Tuning a helical minibinder against a DUF1640 domain-containing protein

The target is a DUF1640 domain-containing protein, with the sequence: MTDSHEGRTVHERVGALEQEAAVTRHRLDRFDRDHAQSPNRLTKLEQQFEHMTRQLTAIGESQDEVAGKVDTLSTKLTYGIGAGVVLVAVFDKLWPFVAKGFGS

The starting binder is: SELLRMQNEEALVQVEQLQANNAAQAQAANVLEAAVAAMGPSGKELMKEVKALKKEQKKTRKSLKKLKKKVKSLLKAVKAAEHQ

The two are predicted to dock like this:
């Protein structure tokens, strides 16, 4: 007899899941009959999940915007430091000539 | 259902990843703030931009914390529905 194998096929596992789904469906159908036109709990939970997913997407987009602002600020900082160093260097090298040209 | 539970578990993972990204942004903002502070008065406008960035990062941190609680609450409700 070849039926003593412990390993079941994917086909048999799918069949078991289909039976479990059918039992769950049966319970949901009884609930719907009792409340004819009421939305079921699964539908409400799915709607809550979709709302949360939209919030996740919005927060992800906000974080992408913040990342862009970090990059922009890093660039402005580099330019600001560079410009400041150049201005100090120009004043340091030119100030004696300017003072002598006008003051003396 | 098991599908909705798996989807919620994945959403929780995504929230945790966004929280990690938010913490990295907080650290980047702190580094920028220190660098701009070292510029003294020359960095005044840049400091305003850094502080605005920190404010946005903190707002996102709070939103992620609230969303994580909602994801956990929904996951609990889905698990309860699976067990009756």
């Amino acid at each position: 007899m070849t039926d003593s194998h412990e390993g079941r096929t994917v086909h048999e596992r799918v069949g078991a899941l289909e039976q479990e789904a059918a039992v769950t469906r049966h319970r949901l159908d009884r609930f719907d009959r009792d409340h004819a036109q009421s939305p079921n709990r699964l539908t409400k939970l799915e709607q809550q999940f979709e709302h949360m997913t939209r919030q996740l997407t919005a927060i992800g987009e906000s974080q992408d915007e913040v990342a862009g602002k970090v990059d922009t600020l890093s660039t402005k900082l580099t330019y600001g430091i560079g410009a400041g160093v150049v201005l100090v260097a120009v004043f340091d090298k030119l100030w004696p000539f300017v003072a002598k040209g006008f003051g003396s | 259902s098991e599908l909705l539970r798996m989807q919620n578990e994945e959403a929780l993972v995504q929230v945790e990843q966004l929280q990690a990204n938010n913490a990295a942004q907080a650290q980047a903002a702190n580094v920028l703030e220190a660098a701009v502070a070292a510029m003294g008065p020359s960095g005044k406008e840049l400091m305003k931009e850094v502080k605005a960035l920190k404010k946005e990062q903190k707002k996102t941190r709070k939103s992620l914390k609230k969303l994580k609680k909602k994801v956990k609450s929904l996951l609990k409700a889905v698990k309860a529905a699976e067990h009756q």

All structures here are modelled, and the effect of each mutation on binding is judged by a computed score rather than by experiment.

Step 1. The binder's Leu53, on its second helix, is mutated to Met. The leucine lies against Val66, Val70 and Leu73 of the target. The variant scores below the starting design, which remains the running best. Methionine trades Val66 for target Lys69, and binder Ala35 loses touch with target Leu77. A branched leucine probably fits this hydrophobic patch better than a longer, more flexible chain.

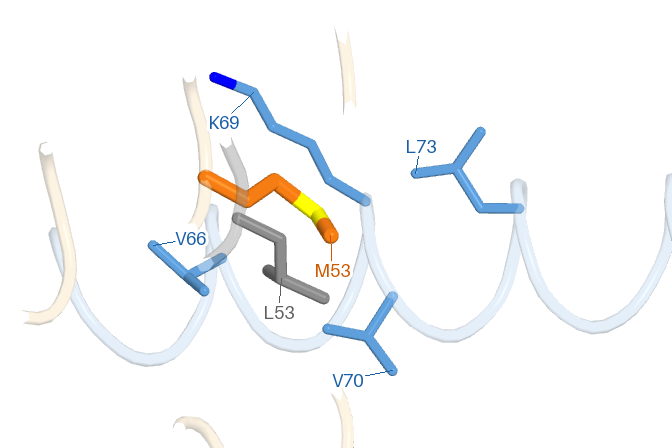
Binder Leu53 (gray) to Met (orange), with target Val66, Lys69, Val70 and Leu73 in blue. Here and below, any dashes link polar atoms that lie close in one sampled model; the text counts only contacts that most of the models share.

Step 2. Leu46 to Asp replaces a second-helix residue that rests against the target's Lys76. Predicted affinity is about unchanged, and the leucine stays. Aspartate forms a salt bridge with Lys76 and touches target Leu73, but binder Asn21 loses its hydrogen bond to target Gln63. The gains and losses may simply cancel.

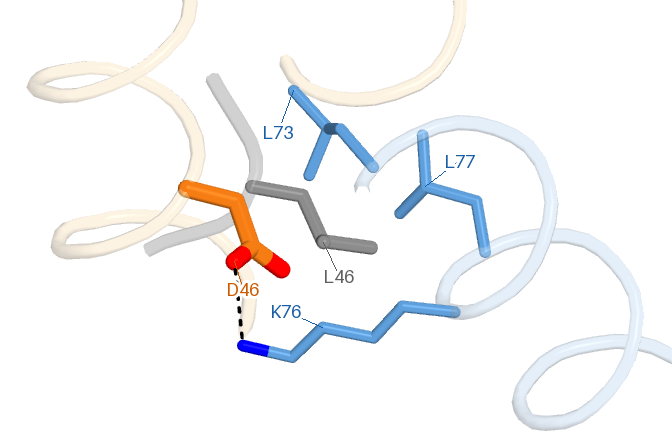
Leu46 to Asp, with target Leu73, Lys76 and Leu77.

Step 3. On the binder's first helix, Leu18 touches the target's Gln63 and makes a backbone hydrogen bond to it. The mutation is Leu18 to Ile, and its predicted effect is negative. The complex cannot be modelled reliably, so there are no new contacts to explain the result.

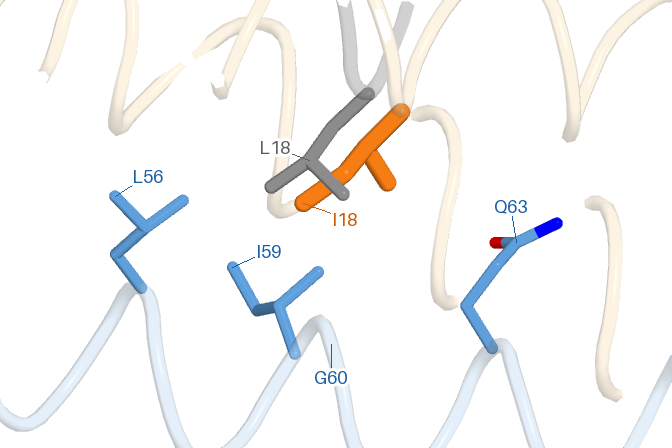
Leu18 to Ile, with target Leu56, Ile59, Gly60 and Gln63.

Step 4. Ala81 to Glu lengthens a residue near the end of the second helix that only grazes the target's Leu45. Predicted affinity rises, and this becomes the running best. Glutamate lies along target Arg41 and forms a salt bridge with it, while binder Leu18 picks up target Leu56. The likely benefit is pairing with a positive charge that alanine can neither reach nor complement.

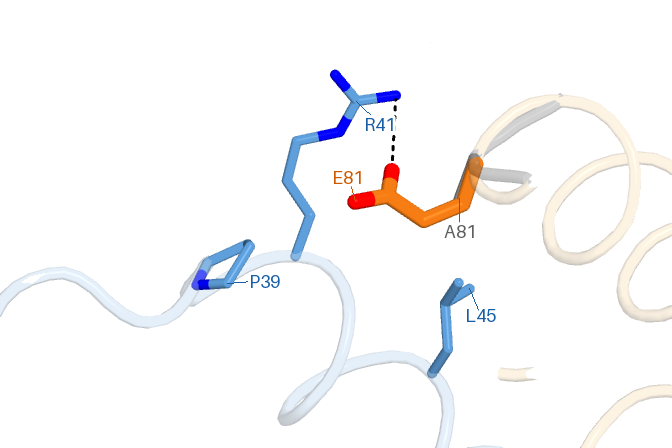
Ala81 to Glu near target Pro39, Arg41 and Leu45, with the old binder overlaid on the new pose.

Step 5. Glu10 to Gln removes a charge from a first-helix position that has no lasting contact with the target. The variant scores level with the running best and is not kept. Glutamine finds no partner either, which is presumably why the swap matters so little.

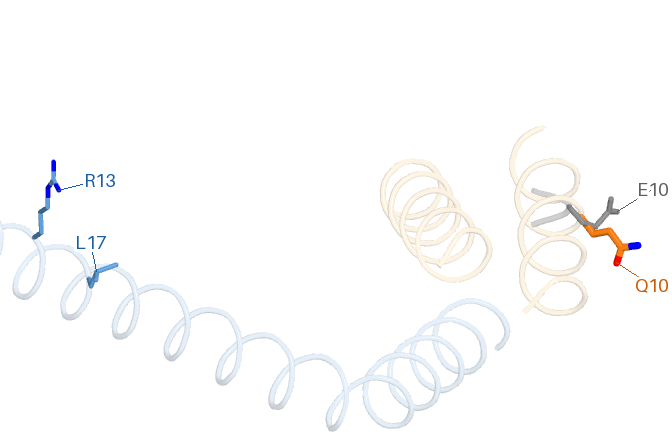
Glu10 to Gln, with target Arg13 and Leu17.

Step 6. Leu18 to Trp enlarges the binder residue that now touches target Leu56 and Gln63. The result is inferior by the score. Tryptophan spreads across target Leu56, Ile59 and Gly60 and keeps the backbone hydrogen bond. However, binder Asn21 lets go of Gln63, even as binder Gln25 gains a hydrogen bond to it. The bulky ring may disturb this polar cluster.

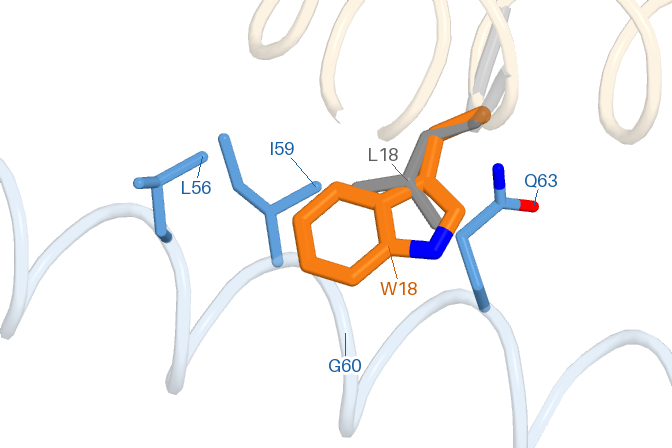
Leu18 to Trp, overlaid near target Leu56, Ile59, Gly60 and Gln63.

Step 7. Three binder mutations arrive together: Gln14 to Ile, Leu46 to Arg and Lys70 to Arg. Beforehand, Gln14 touches target Leu56, Leu46 touches target Lys76, and Lys70 hydrogen-bonds to target Gln55. Predicted affinity falls sharply, and no trustworthy arrangement of the complex emerges. Arg46 could be repelled by Lys76, where aspartate was tolerated, but the blame cannot be assigned to any one mutation.

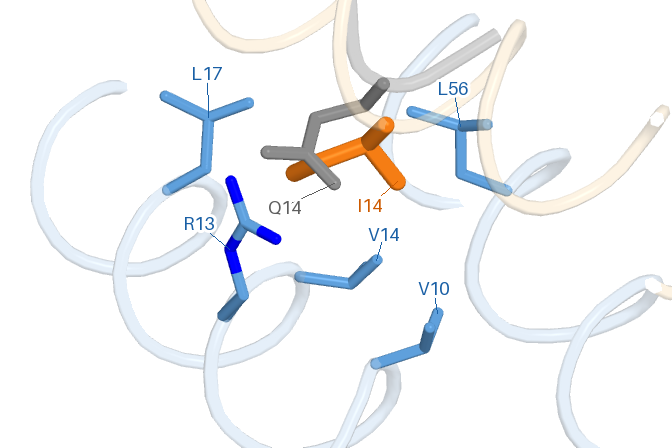
Gln14 to Ile, with target Val10, Arg13, Val14, Leu17 and Leu56.

Step 8. Asn21 to Met alters a first-helix residue that both touches and hydrogen-bonds to the target's Gln63. The predicted effect is neutral, so asparagine is retained. Methionine keeps the contact without the hydrogen bond, suggesting that this bond is dispensable or that nonpolar contact can stand in for it.

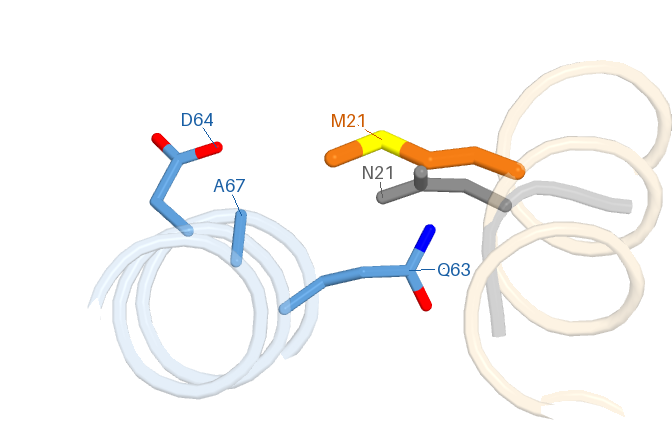
Asn21 to Met, with target Gln63, Asp64 and Ala67.

Step 9. Midway along the second helix comes Thr60 to Asp. The threonine makes only glancing contact with target Ile59, Ser62 and Gln63. This variant scores above the running best and replaces it. Aspartate hydrogen-bonds to Ser62, although binder Gln14 and Leu18 slip away from target Leu56. A carboxylate is a good acceptor for a serine hydroxyl, which plausibly accounts for the gain.

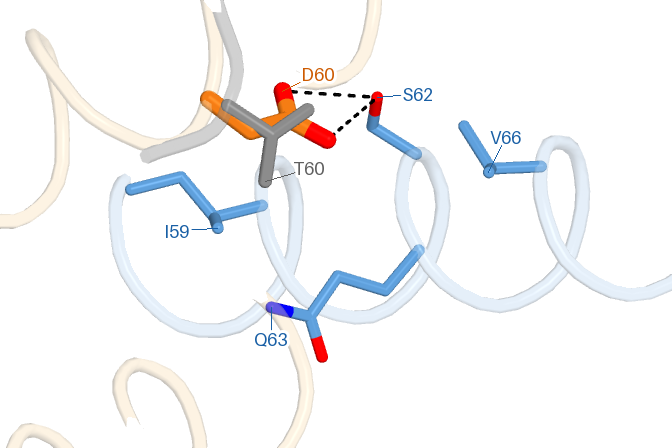
Thr60 to Asp, with target Ile59, Ser62, Gln63 and Val66.

Step 10. Val50 to Leu, Leu64 to Met and Glu81 to Asp all fall on the second helix. Val50 touches target Leu73, Leu64 touches target Ile59, and Glu81 lies against target Arg41 and Leu45. The combination is far inferior by the score. Each new residue keeps those partners, and Asp81 forms a salt bridge with Arg41, so local contacts do not explain the drop. The first helix, however, loses contacts with target Gln63 and Val66 and gains others with target Val10 and Thr24. Together, these conservative mutations may shift how the binder sits.

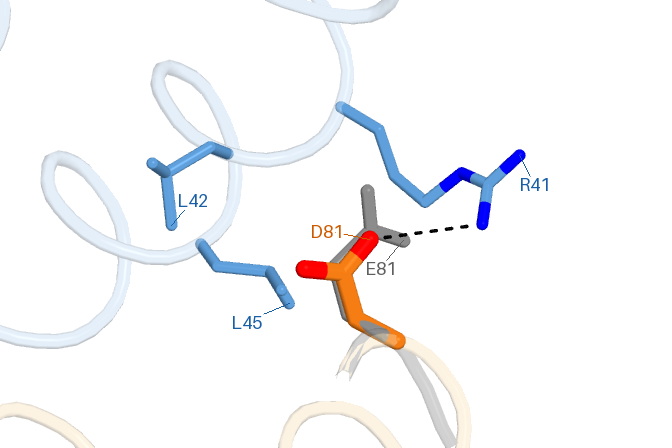
Glu81 to Asp, overlaid near target Arg41, Leu42 and Leu45.

Step 11. Ala28 to Phe puts an aromatic ring on the first helix, where alanine just brushes the target's Val70. The mutation is expected to hurt binding. Phenylalanine makes fuller contact with Val70 and nothing is lost elsewhere, so the cause is unclear; the ring may be too bulky to sit comfortably.

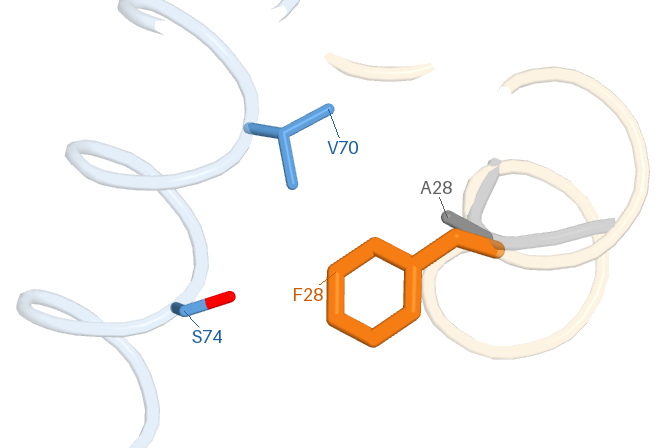
Ala28 to Phe, overlaid near target Val70 and Ser74.

Step 12. Glu49 to Tyr changes a second-helix residue that leans on target Leu73 and forms a salt bridge with target Lys76. The predicted effect is strongly negative. Tyrosine touches target Lys69 and Leu73, but the bridge is gone. Binder Leu46 also leaves Lys76, and binder Glu56 loses its own bridge to Lys69. Added aromatic surface seems a poor substitute for charge pairing with these lysines.

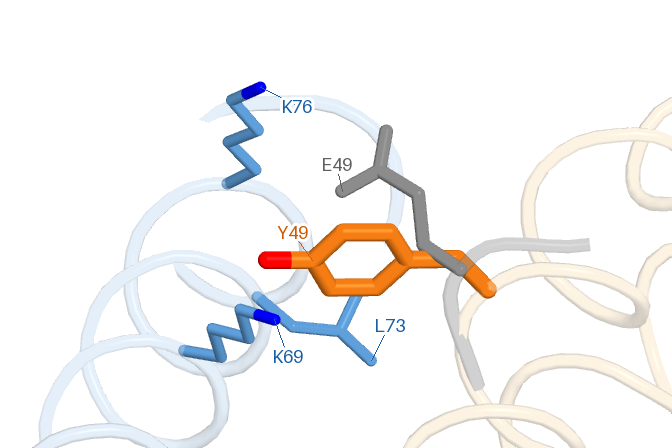
Glu49 to Tyr, with target Lys69, Leu73 and Lys76.

Step 13. The first helix's Leu32 nestles against target Val70 and Leu73. With Leu32 to Trp, the design scores far below the running best. Tryptophan leaves both partners for target Ser74, Leu77 and Leu94, and binder Val36 loses Leu77. The double ring is probably too large for the spot that leucine fills.

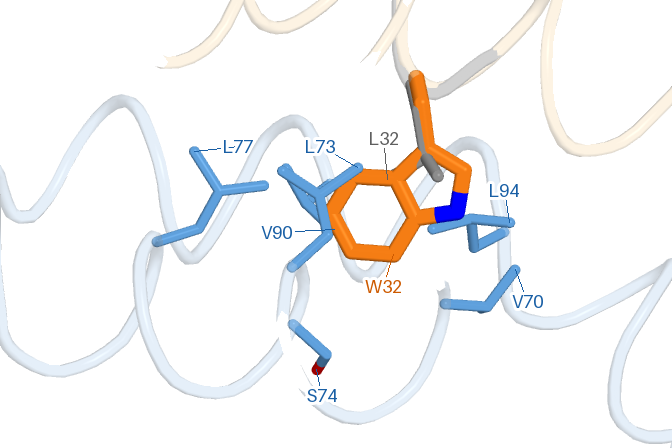
Leu32 to Trp, overlaid near target Val70, Leu73, Ser74, Leu77 and Leu94.

Step 14. This step combines the binder mutations Ala11 to Leu, Gln57 to Ile and Leu74 to Asn. Ala11 scarcely reaches target Phe49, Met52 and Leu56, Gln57 has no consistent partner, and Leu74 sits among target Leu45, Gln48, Phe49 and Met52. The variant is superior by the score, and all three are carried forward. Leu11 now fully engages the patch that alanine skimmed, Ile57 meets target Val66, and Asn74 keeps Met52 while hydrogen-bonding to the backbone of Leu45. Binder Gln14 and Leu18 also regain Leu56. Better hydrophobic filling is a reasonable explanation, though no single mutation can take the credit.

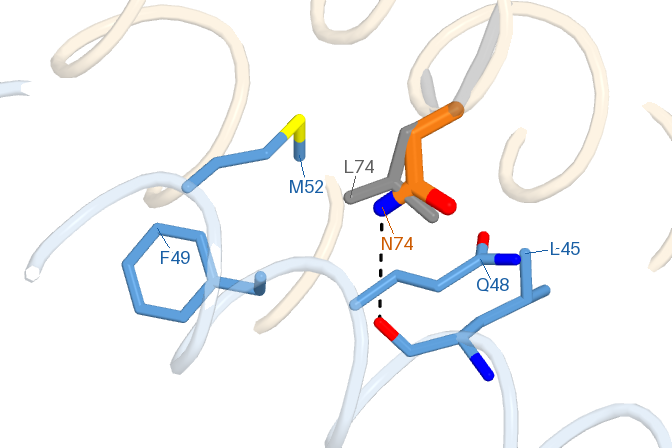
Leu74 to Asn, overlaid near target Leu45, Gln48, Phe49 and Met52.

Step 15. Ala35 to Met extends a first-helix residue in faint contact with the target's Leu77. Predicted affinity holds about steady, and the running best stands. Methionine settles against Leu77, but binder Leu18 loses target Ile59, perhaps offsetting the added contact.

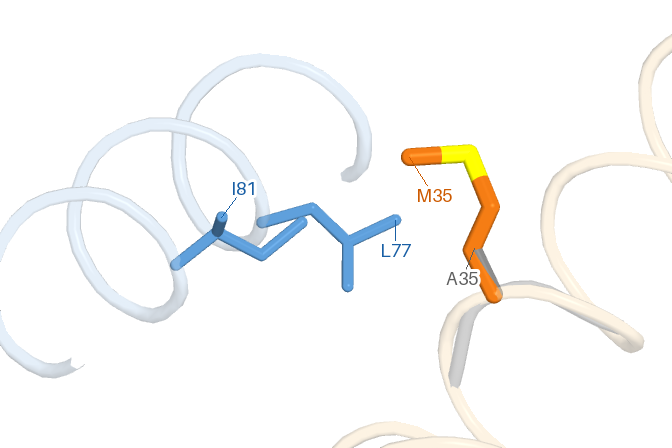
Ala35 to Met, overlaid near target Leu77 and Ile81.

Step 16. The binder receives Asn8 to Tyr, Leu32 to Tyr and Ala77 to Met. Asn8 grazes target Phe49 and Met52, Leu32 touches target Val70, Leu73 and Ser74, and Ala77 touches target Leu45. The set scores about even with the running best and is dropped. Tyr8 hydrogen-bonds to the backbone of Leu45 and Phe49, and Met77 stays on Leu45. Tyr32, unlike tryptophan, keeps leucine's partners, adding target Leu77 and a hydrogen bond to Ser74. Contacts lost by binder Leu4, Glu49 and Val71 may balance these gains.

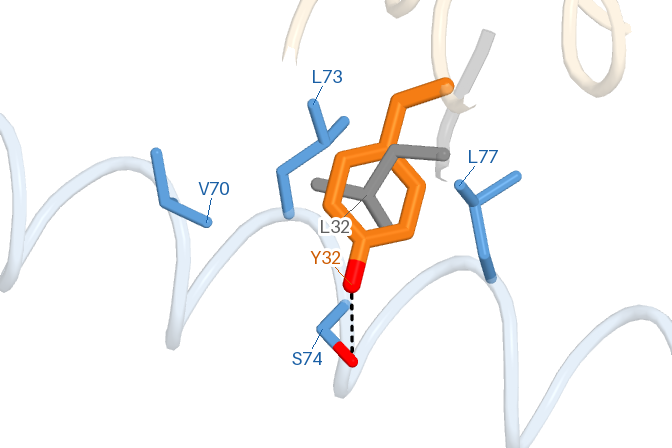
Leu32 to Tyr, with target Val70, Leu73, Ser74 and Leu77.

Step 17. Leu11 to Ala is joined by Gln25 to Lys and Met47 to Leu. In the running best, Leu11 covers target Phe49, Met52 and Leu56, Gln25 touches target Val66 and hydrogen-bonds to the backbone of target Gln63, and Met47 has no regular partner. Predicted affinity falls steeply. Ala11 retains only Met52, and Lys25 loses the hydrogen bond and most of its hold on Val66, while Leu47 reaches target Leu77 and Ile81. The first helix's losses are the likely cause, consistent with step 14, but again the mutations are not separated.

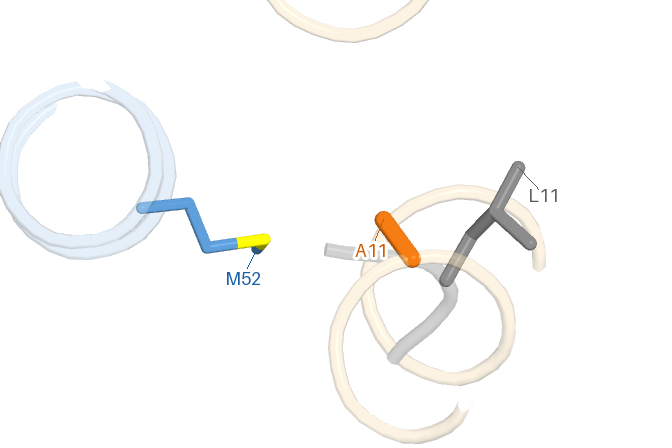
Leu11 to Ala, overlaid near target Met52.

Step 18. Ala28 to Ile returns to the binder alanine at the edge of the target's Val70. The mutation is expected neither to help nor to hurt, and it is not adopted. Isoleucine closes in on Val70 while binder Leu32 loses target Leu73. The position appears to accept moderate bulk more readily than phenylalanine's ring, without benefiting from it.

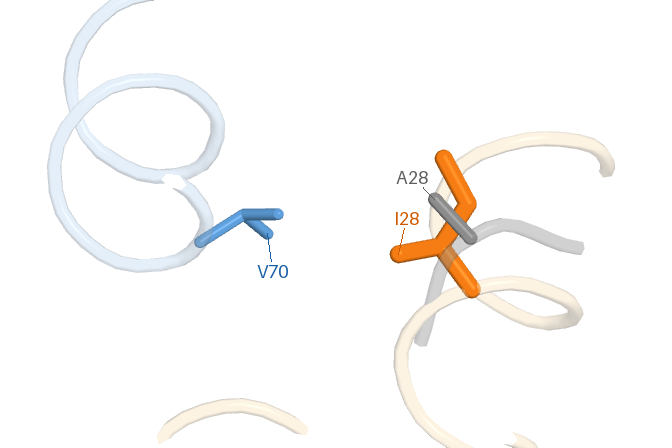
Ala28 to Ile, with target Val70.

Step 19. Asn74 to Ser shortens the second-helix residue that touches target Met52 and hydrogen-bonds to the backbone of target Leu45. The score hardly moves, so asparagine stays. Serine keeps Met52 but drops the hydrogen bond, which suggests that the bond contributes little.

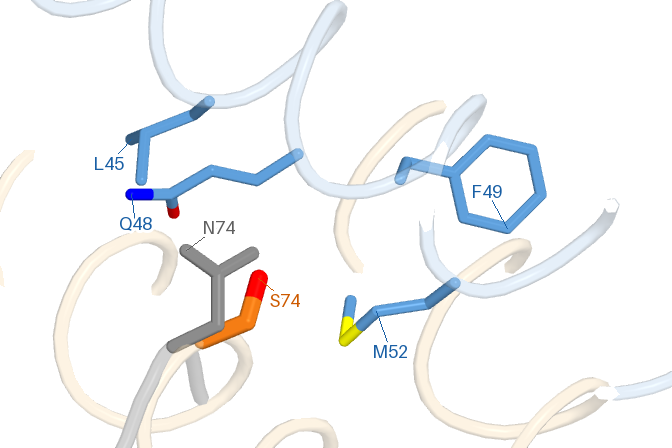
Asn74 to Ser, with target Leu45, Gln48, Phe49 and Met52.

The best design overall comes from step 14 and carries Ala11 to Leu, Gln57 to Ile, Thr60 to Asp, Leu74 to Asn and Ala81 to Glu. It scores far above the start, and its interface is predicted with confidence.

Its sequence is: SELLRMQNEELLVQVEQLQANNAAQAQAANVLEAAVAAMGPSGKELMKEVKALKKEIKKDRKSLKKLKKKVKSNLKAVKAEEHQ

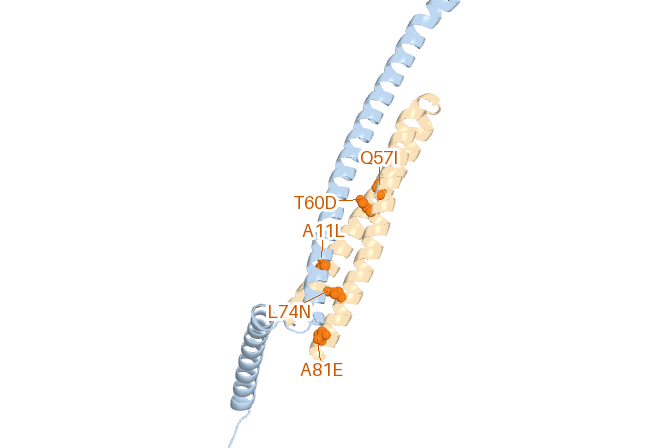
The whole final complex, with the target pale blue, the binder pale orange and side chains that differ from the start as orange spheres.

Against this target, the predictions favor two helices that lay medium-sized aliphatic side chains along a long hydrophobic stripe. Binder Leu4, Leu11, Val15, Leu67, Val71 and Val78 cover the target's Leu45, Phe49, Met52 and Leu56. Further along, binder Leu18, Leu32, Leu53, Ile57 and Leu64 cover the target's Ile59, Val66, Val70 and Leu73. Leucine outscores every replacement tested alone at binder positions 18, 32 and 53.

Beside that stripe, they favor acidic residues with specific partners: binder Glu81 with target Arg41, Asp60 with target Ser62, and Glu49 with target Lys76. The final model also pairs Glu56 with target Lys69 and Gln25 with the backbone of target Gln63, though neither is tested alone. Binder positions 10, 21, 35, 46 and 74 each tolerate a substitution with little predicted change.

The predictions argue against tryptophan at binder positions 18 and 32, phenylalanine at 28, and trading the charge at 49 for a ring. They favor side chains that fit the available space and leave neighboring contacts intact over those that merely touch more of the target.